# Designing a minibinder against an archaeal RNA pyrophosphohydrolase

The target was an archaeal RNA pyrophosphohydrolase.

Target sequence: MKKDLKYRKGVFIVTFARTSNGVEYLLLKRKLHWTGWEFPKGGIEKGEDTEKAVKRELKEETGLTPIRVRSMYVRGKYDYPKVFKDRPGIKGMQWKLFMAEVKKTDKIKLDSREHVGFKWVDFKTAKELVKFKEKKDSLKAIQSHLRAWDFILIRK

Starting binder: MQEEYKKELKKLIKEIWKLGPSEEMIDLAAYLYVVTNGDYKKVMKDKELKKEFKEKFKKLKELVKKNQ

In silico complex, binder last:
């Protein structure tokens, strides 16, 4: 008899840096389950505060400590294409969206068990490289927020 | 209701410009701007997002008043 499957709770962490040429997004090259480019993400541990989960996951996956973390008005869930052996009983992820600002000059130390590379890209390239609608929509939400932030900052 | 929030937010942003914006004021205003000018219906249909929107709006008003 098959067990009922559940969603793990997680965070999407659209990670960016401001550079002299504009905003650049950090994408990681996946090693496990499927291959492709994604922004940082991870699970929330039982009883863990979500902002703490964002900082922990970003540090674990990239070695980075964000200078700024903000929640966004976007959340959702998605199913995995199959039940993975390292996630028994889990059919997908229920997620909340965050943005994390980091310094591009900080050294990245990848968790090689999960990712095999990284790149810094502009919004257009980031949106093209990530595969799923919910991840593309997440990038658009952060880009819109940053544009509004810049509009408010600059207008005097 | 959406248009009333837009109008109030425009007024607050003008006050922020007079005061010299803090990072917290800009973050709150940017969030509120994106919601009121784009995703208002989506946010208002979700109990928790609606509550967060109203809390952020209230907080921005309090920060602006505190710094006048």
């Amino acid at each position: 008899m098959k067990k009922d499957l559940k969603y793990r709770k997680g965070v999407f962490i659209v990670t960016f840096a401001r550079t002299s040429n504009g905003v650049e997004y950090l994408l990681l090259k996946r090693k496990l389950h499927w291959t492709g480019w994604e922004f940082p993400k991870g699970g929330i541990e039982k009883g863990e505060d979500t902002e703490k989960a964002v900082k922990r996951e970003l540090k674990e996956e990239t070695g980075l400590t964000p200078i700024r973390v903000r929640s966004m008005y976007v959340r959702g869930k998605y199913d995995y294409p199959k039940v993975f052996k390292d996630r028994p009983g889990i059919k997908g992820m229920q997620w909340k969206l965050f943005m994390a600002e980091v310094k591009k000059t900080d050294k990245i130390k990848l968790d090689s068990r999960e990712h095999v590379g990284f790149k810094w890209v502009d919004f257009k390239t980031a949106k093209e490289l990530v595969k799923f609608k919910e991840k593309k929509d997440s990038l658009k939400a952060i880009q819109s927020h940053l544009r509004a932030w810049d509009f408010i900052l600059i207008r005097k | 209701m959406q248009e009333e929030y837009k109008k109030e937010l425009k007024k607050l942003i003008k006050e922020i410009w007079k005061l010299g914006p803090s990072e917290e004021m800009i973050d709150l205003a940017a969030y509120l701007y994106v919601v009121t000018n784009g995703d208002y219906k989506k946010v208002m249909k979700d109990k928790e997002l609606k509550k967060e929107f109203k809390e952020k709006f209230k907080k921005l008003k309090e920060l602006v008043k505190k710094n006048q």

All structures and binding changes described here were predicted by computer, not measured in the lab.

## Helix 2 and the target's arginines

The first mutant carried Glu23Asp in the binder's helix 2, and predicted affinity declined from the starting design, the initial incumbent. Glu23 had formed a salt bridge with Arg68 on a target strand. The shorter aspartate kept that bridge and also packed against the target's Trp149, so the contacts did not explain the decline.

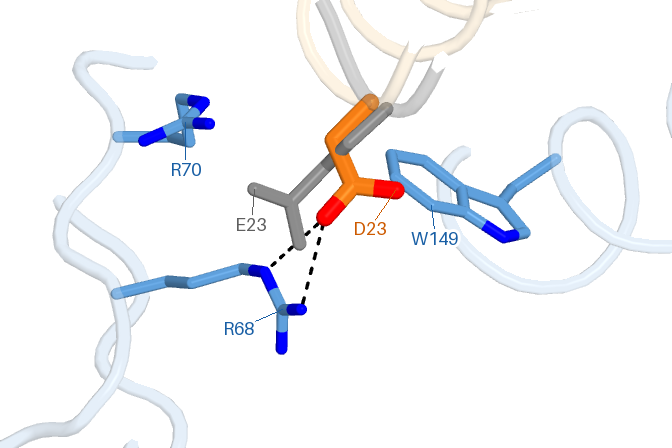
Glu23Asp near target Arg68, Arg70 and Trp149, with the old side chain in gray, the new one in orange and target residues in blue. Only one of the repeated predictions is pictured each time, with dashes for its possible hydrogen bonds; a bond that most other predictions lack is treated as absent in the text.

The next mutant combined Ile13Val in helix 1, Pro21Leu in a loop and Asp27Leu in helix 2. Predicted binding deteriorated sharply, and the binder could no longer be placed reliably on the target. Ile13 had rested on the target's Ile152, while Pro21 had no consistent partner. Asp27 had lain against Trp149 and formed a salt bridge with Arg70, which leucine cannot do. That loss was a plausible cause, but the three replacements could not be separated.

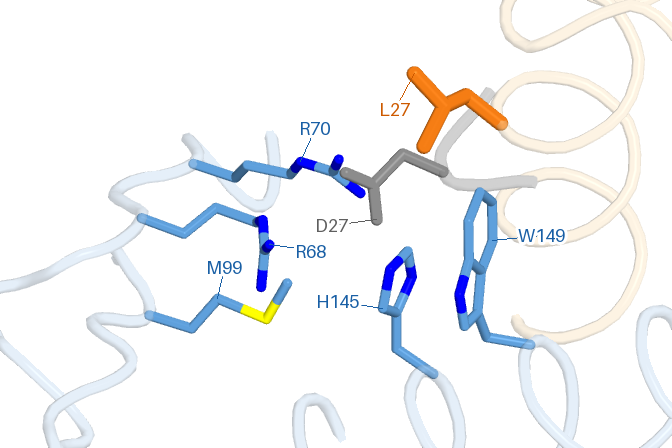
Asp27Leu among target Arg68, Arg70, His145 and Trp149.

## The middle of helix 2

With Tyr31Leu, predicted affinity decreased relative to the incumbent. The binder's Tyr31 had packed against Tyr73 in a target loop, and leucine touched Met72 and His145 as well. More neighbours did not mean a better fit, perhaps because an aromatic ring suited Tyr73 better than a branched aliphatic group.

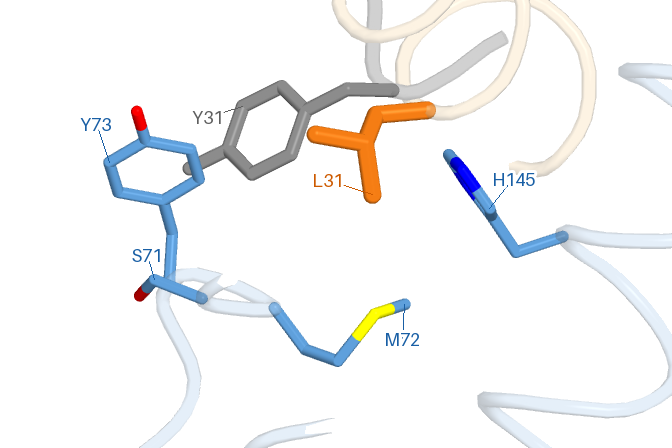
Tyr31Leu beside target Met72, Tyr73 and His145.

Tyr33Gln brought no real departure from the incumbent in predicted affinity. The tyrosine had covered Ala148 on the target helix, whereas glutamine only grazed Ala148 and Phe151. Close packing here appeared to contribute little, and Tyr33 stayed.

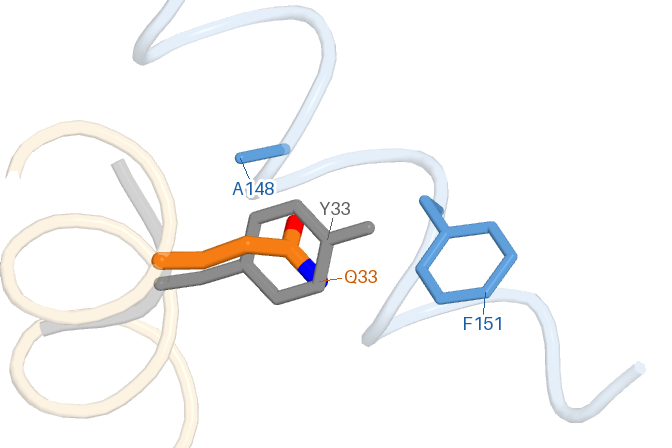
Tyr33Gln next to target Ala148 and Phe151.

For Glu23Asp, Ile26Leu and Asp27Glu together, the takeaway was weaker predicted binding. Asp23 again paired with the target's Arg68 and touched Trp149. Leu26 kept isoleucine's hydrophobic partners, Trp149, Ile152 and Leu153, and Glu27 kept both the Arg70 salt bridge and the packing on Trp149. Since Glu23Asp had been unfavorable alone, neither of its companions could be blamed with confidence.

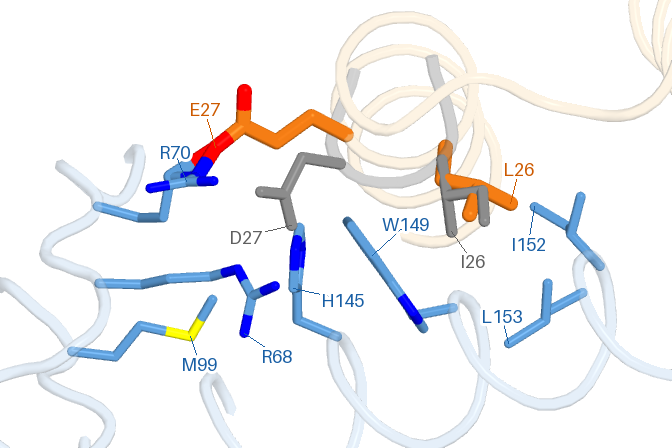
Asp27Glu and Ile26Leu facing target Arg70, Trp149, Ile152 and Leu153.

The Val35Ile mutant increased predicted affinity and became the incumbent. Both side chains packed from helix 2 onto the target's Tyr73. Isoleucine keeps valine's branch at the beta carbon and adds one carbon, which may have made the fit slightly snugger, although no new partner appeared.

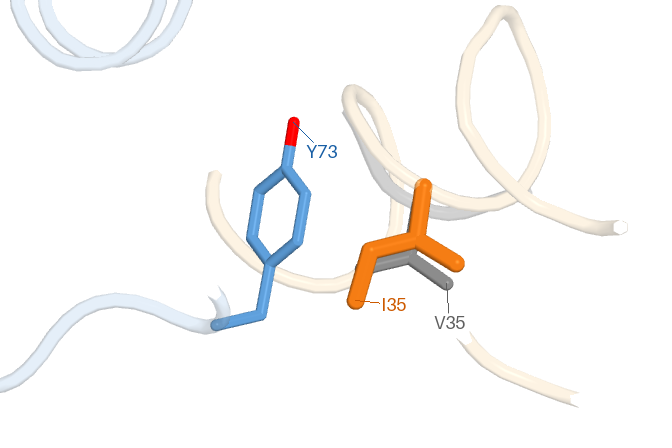
Val35Ile against target Tyr73.

## The end of the target helix

Ile26Tyr was predicted to bind less well than the incumbent. Tyrosine met the same target residues as isoleucine, Trp149, Ile152 and Leu153, but the binder's Trp17 lost a contact with Phe151. The larger, hydroxyl-bearing ring may have fitted this hydrophobic patch poorly and disturbed nearby packing.

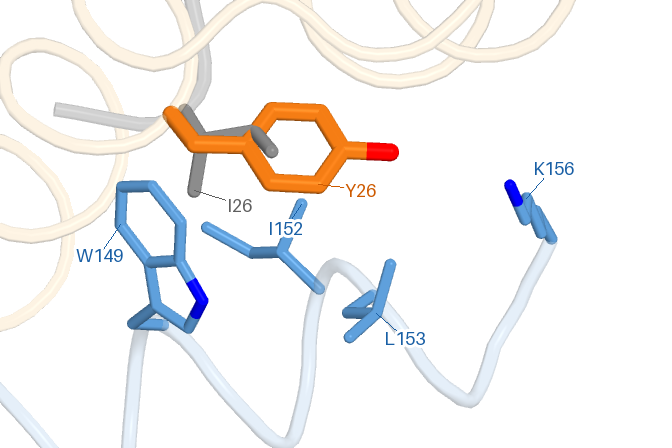
Ile26Tyr at target Trp149, Ile152 and Leu153.

Another mutant combined Trp17Arg in helix 1, Glu23Ser in helix 2 and Lys66Glu in helix 3. Predicted binding improved, and all three were carried forward.

Trp17 had packed on the target's Phe151, Arg155 and Lys156 and hydrogen-bonded to the backbone of Ile152. Arginine bonded to the backbones of both Phe151 and Ile152 and still lay against Arg155. A positive hydrogen-bond donor generally suits the exposed carbonyls at a helix's C-terminal end. Ser23 gave up glutamate's salt bridges to Arg68 and Arg70, but the binder's Asp27 gained one with Arg68, and its Ala29 settled against Ile152. Position 66 had no lasting target contact with either side chain. No single replacement could be credited from this mutant.

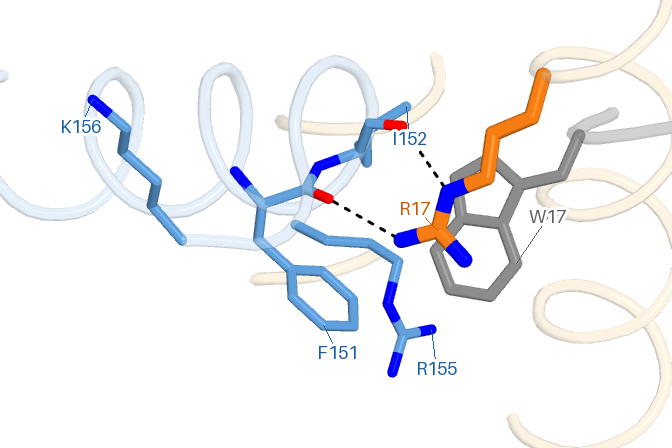
Trp17Arg beside target Phe151, Ile152, Arg155 and Lys156.

## Around Tyr73 and Arg75

With Ile35Leu, predicted affinity fell far below the incumbent's. Leucine did not maintain isoleucine's contact with the target's Tyr73. The binder's Val34 and Asp39 also lost their packing on that ring, and the hydrogen bond from Asp39 disappeared, while binder Lys56 touched it instead. Moving the branch one carbon outward seemed to reorganize the whole site, even though the two side chains are isomers.

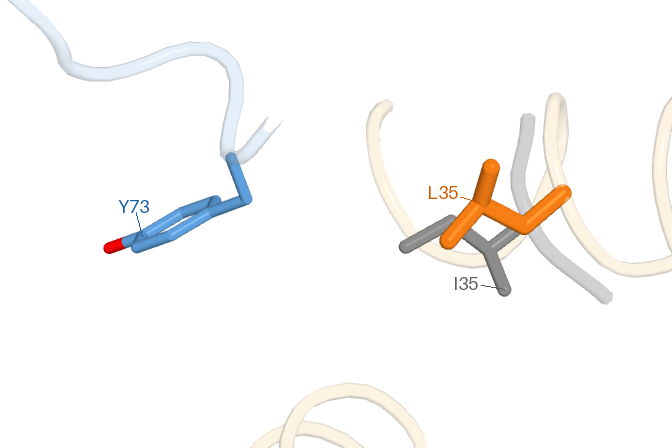
Ile35Leu near target Tyr73.

Glu48Trp, in helix 3, produced a decline in predicted affinity. Glutamate had packed against the target's Arg75 and formed salt bridges with it and with Lys96. Tryptophan merely brushed Arg75, suggesting that a large neutral ring could not substitute for charge pairing.

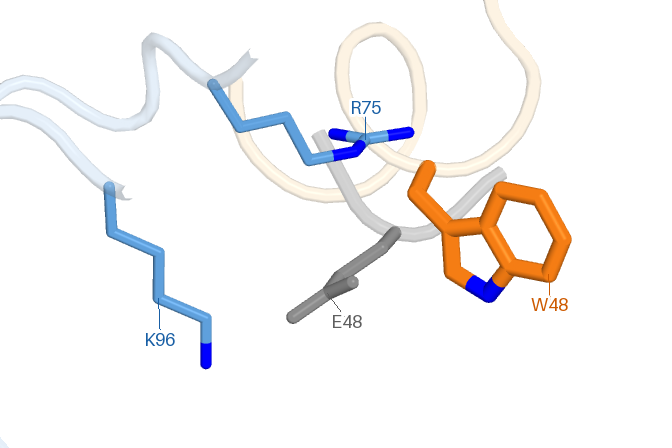
Glu48Trp near target Arg75 and Lys96.

## Helix 2 beside Ser144, Ala148 and Tyr73

For Gly38Gln, predicted binding improved, giving a new incumbent. Glycine had made no regular target contact, and glutamine only just reached the target's Ser144. So light a touch hardly explained the gain. Glutamine favors helices more than glycine does, so it may have steadied helix 2.

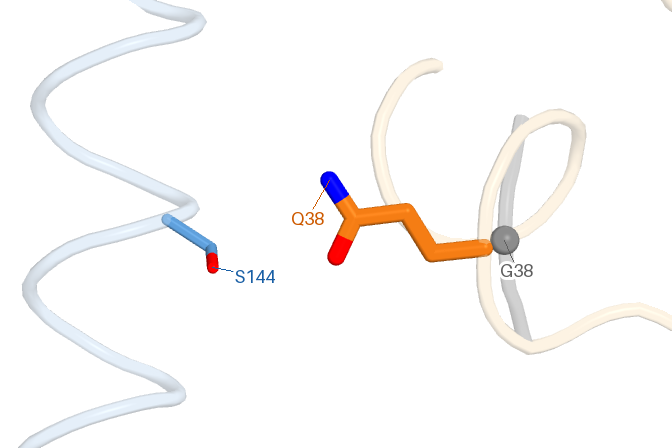
Gly38Gln near target Ser144.

The Tyr33Trp mutant roughly matched the incumbent in predicted affinity and was not kept. Tyrosine by then packed on both Ala148 and Phe151 of the target, and tryptophan did the same. The extra ring surface apparently found nothing more to use.

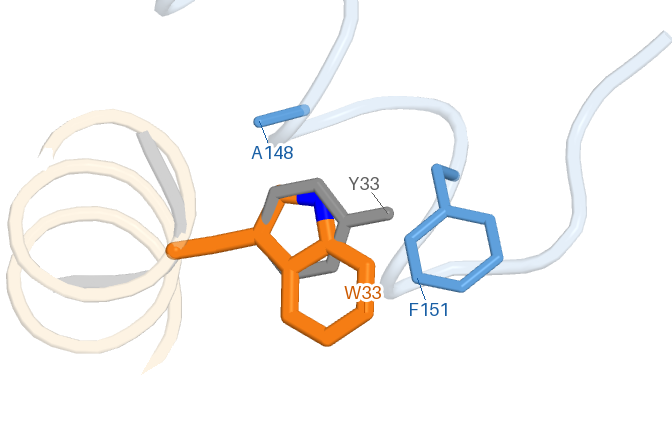
Tyr33Trp against target Ala148 and Phe151.

The reversion Ile35Val left predicted affinity essentially unchanged, so Ile35 remained. Both residues packed on the target's Tyr73. Isoleucine's earlier advantage therefore did not recur in this background. Set beside the leucine result, this suggested that beta branching mattered more than the extra carbon.

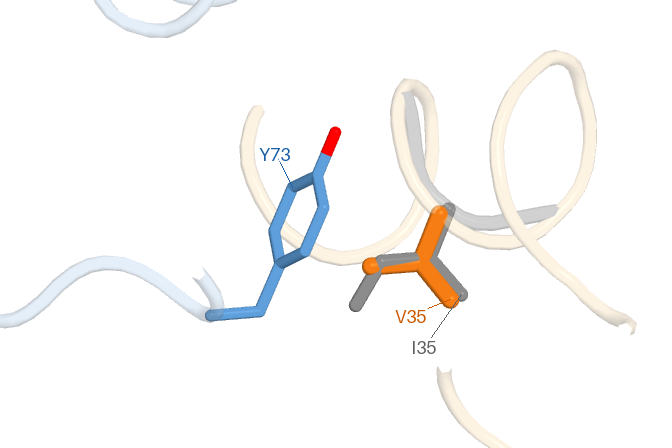
Ile35Val against target Tyr73.

## Back to positions 17, 26 and 23

With Arg17Glu, predicted binding deteriorated. Arginine had hydrogen-bonded to the target backbone at Phe151 and Ile152 and packed on Ile154. Glutamate made only glancing contact with Ile152, Arg155 and Lys156, and the binder's Ala29 lost its packing on Ile152. Unlike tryptophan and arginine, a charged glutamate side chain cannot donate a hydrogen bond to a carbonyl, which probably outweighed any attraction to the nearby basic residues.

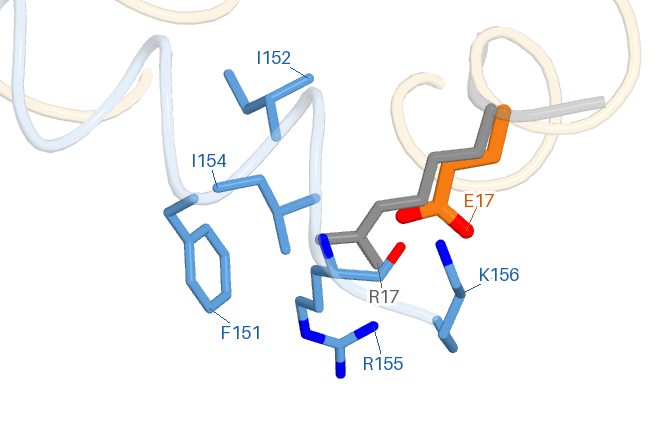
Arg17Glu near target Phe151, Ile152, Ile154, Arg155 and Lys156.

Ile26Lys decreased predicted affinity relative to the incumbent. Lysine still lay against the target's Trp149 and Leu153 but no longer packed on Ile152. Together with the tyrosine result, this pointed to a patch that preferred a compact, wholly nonpolar side chain.

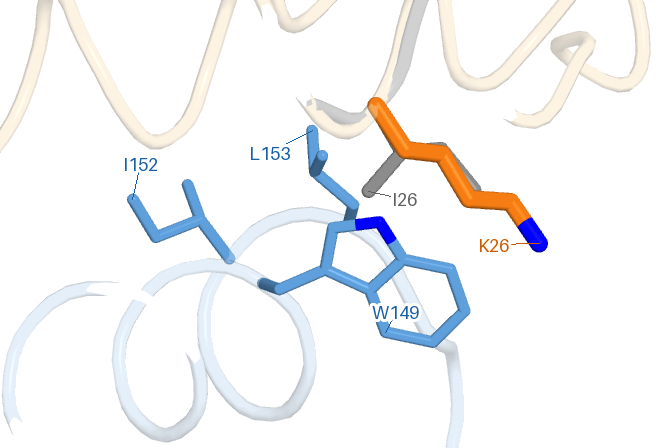
Ile26Lys at target Trp149, Ile152 and Leu153.

The reversion Ser23Glu also brought a predicted decline. Serine had only skimmed the target's Arg68, Arg70 and Trp149. Glutamate packed on Arg68 and Trp149 and restored the Arg68 salt bridge, but the binder's Asp27 lost a hydrogen bond to His145. An acid at 23 may have interfered with the neighbouring Asp27, which would also be compatible with the poor showing of aspartate. This isolated comparison suggested that Ser23 had contributed to the earlier three-replacement gain.

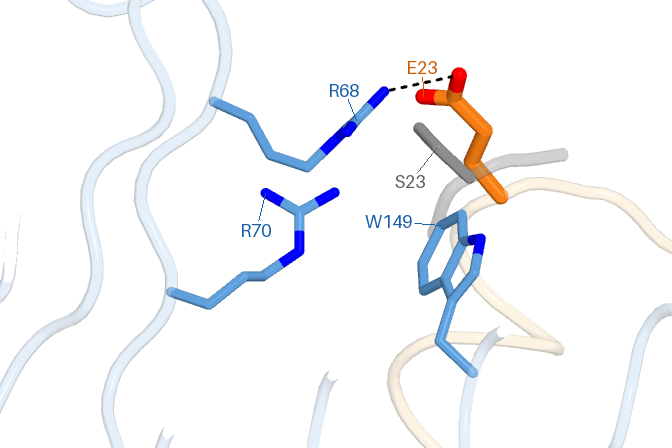
Ser23Glu near target Arg68, Arg70 and Trp149.

## The surface around Ala148

For Tyr33His, predicted binding held steady, and tyrosine was retained. Histidine packed on the same target residues, Ala148 and Phe151. With glutamine and tryptophan also tolerated, this position seemed largely indifferent to size and polarity.

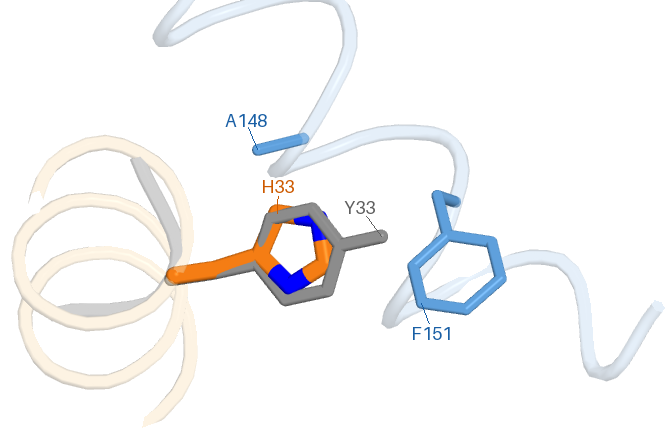
Tyr33His against target Ala148 and Phe151.

The Val34Met mutant had lower predicted affinity than the incumbent. Valine had packed on the target's Tyr73 and Ser144. Methionine kept both and extended to Ala148, which the binder's Tyr33 then ceased to pack against. The binder's Arg17 gained contacts with Ile152 and Arg155, including a backbone hydrogen bond to the latter. The long side chain may have crowded the site and shifted the binder, a cost those gains did not repay.

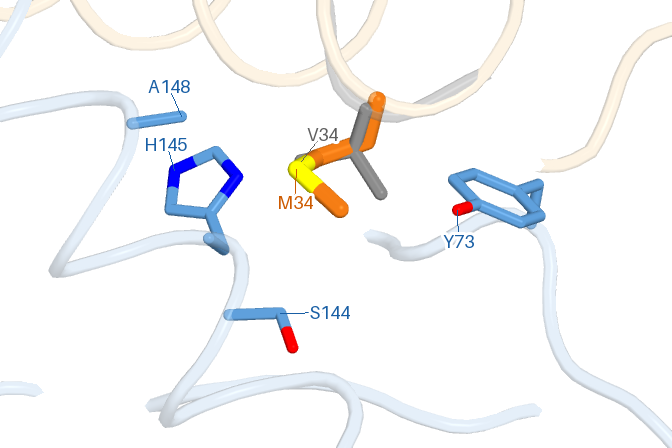
Val34Met among target Tyr73, Ser144, His145 and Ala148.

## What the target favored

The best design carried Trp17Arg, Glu23Ser, Val35Ile, Gly38Gln and Lys66Glu. It was predicted to bind far better than the starting design, with a confidently modelled interface.

Final binder: MQEEYKKELKKLIKEIRKLGPSSEMIDLAAYLYVITNQDYKKVMKDKELKKEFKEKFKKLKELVKENQ

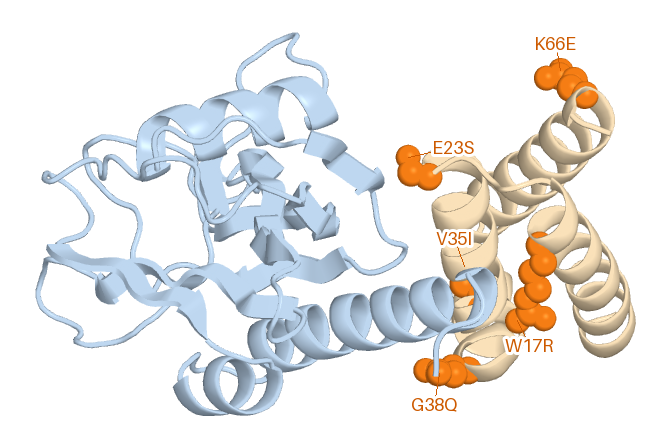
The whole final complex, with the target in pale blue, the binder in pale orange and side chains that differ from the start as orange spheres.

Along the target helix, the predictions favored compact nonpolar packing. Binder Ile26 covered Trp149, Ile152 and Leu153, supported by Ile13 and Ala29 on Ile152 and by Ala30 on His145, Ala148 and Trp149. At the helix end, they favored a hydrogen-bond donor such as Arg17 for the backbone of Phe151 and Ile152.

The target's Tyr73 was the other hub, surrounded by binder Tyr31, Val34, Ile35, Val43 and Leu49 and hydrogen-bonded by Asp39. The predictions preferred tyrosine over leucine at 31, a small side chain at 34 and a beta-branched one at 35. Nearby, glutamine did better than glycine at 38, and position 33 accepted every replacement tried.

The target's arginines were best met by selectively placed acids: binder Asp27 at Arg70, and Asp46 and Glu48 at Arg75, with a small neutral serine at 23. The predictions argued against acids at 17 or 23, tyrosine or lysine at 26, methionine at 34, tryptophan at 48 and especially leucine at 35. Removing the charge at 27 also looked risky, though it was never tested alone.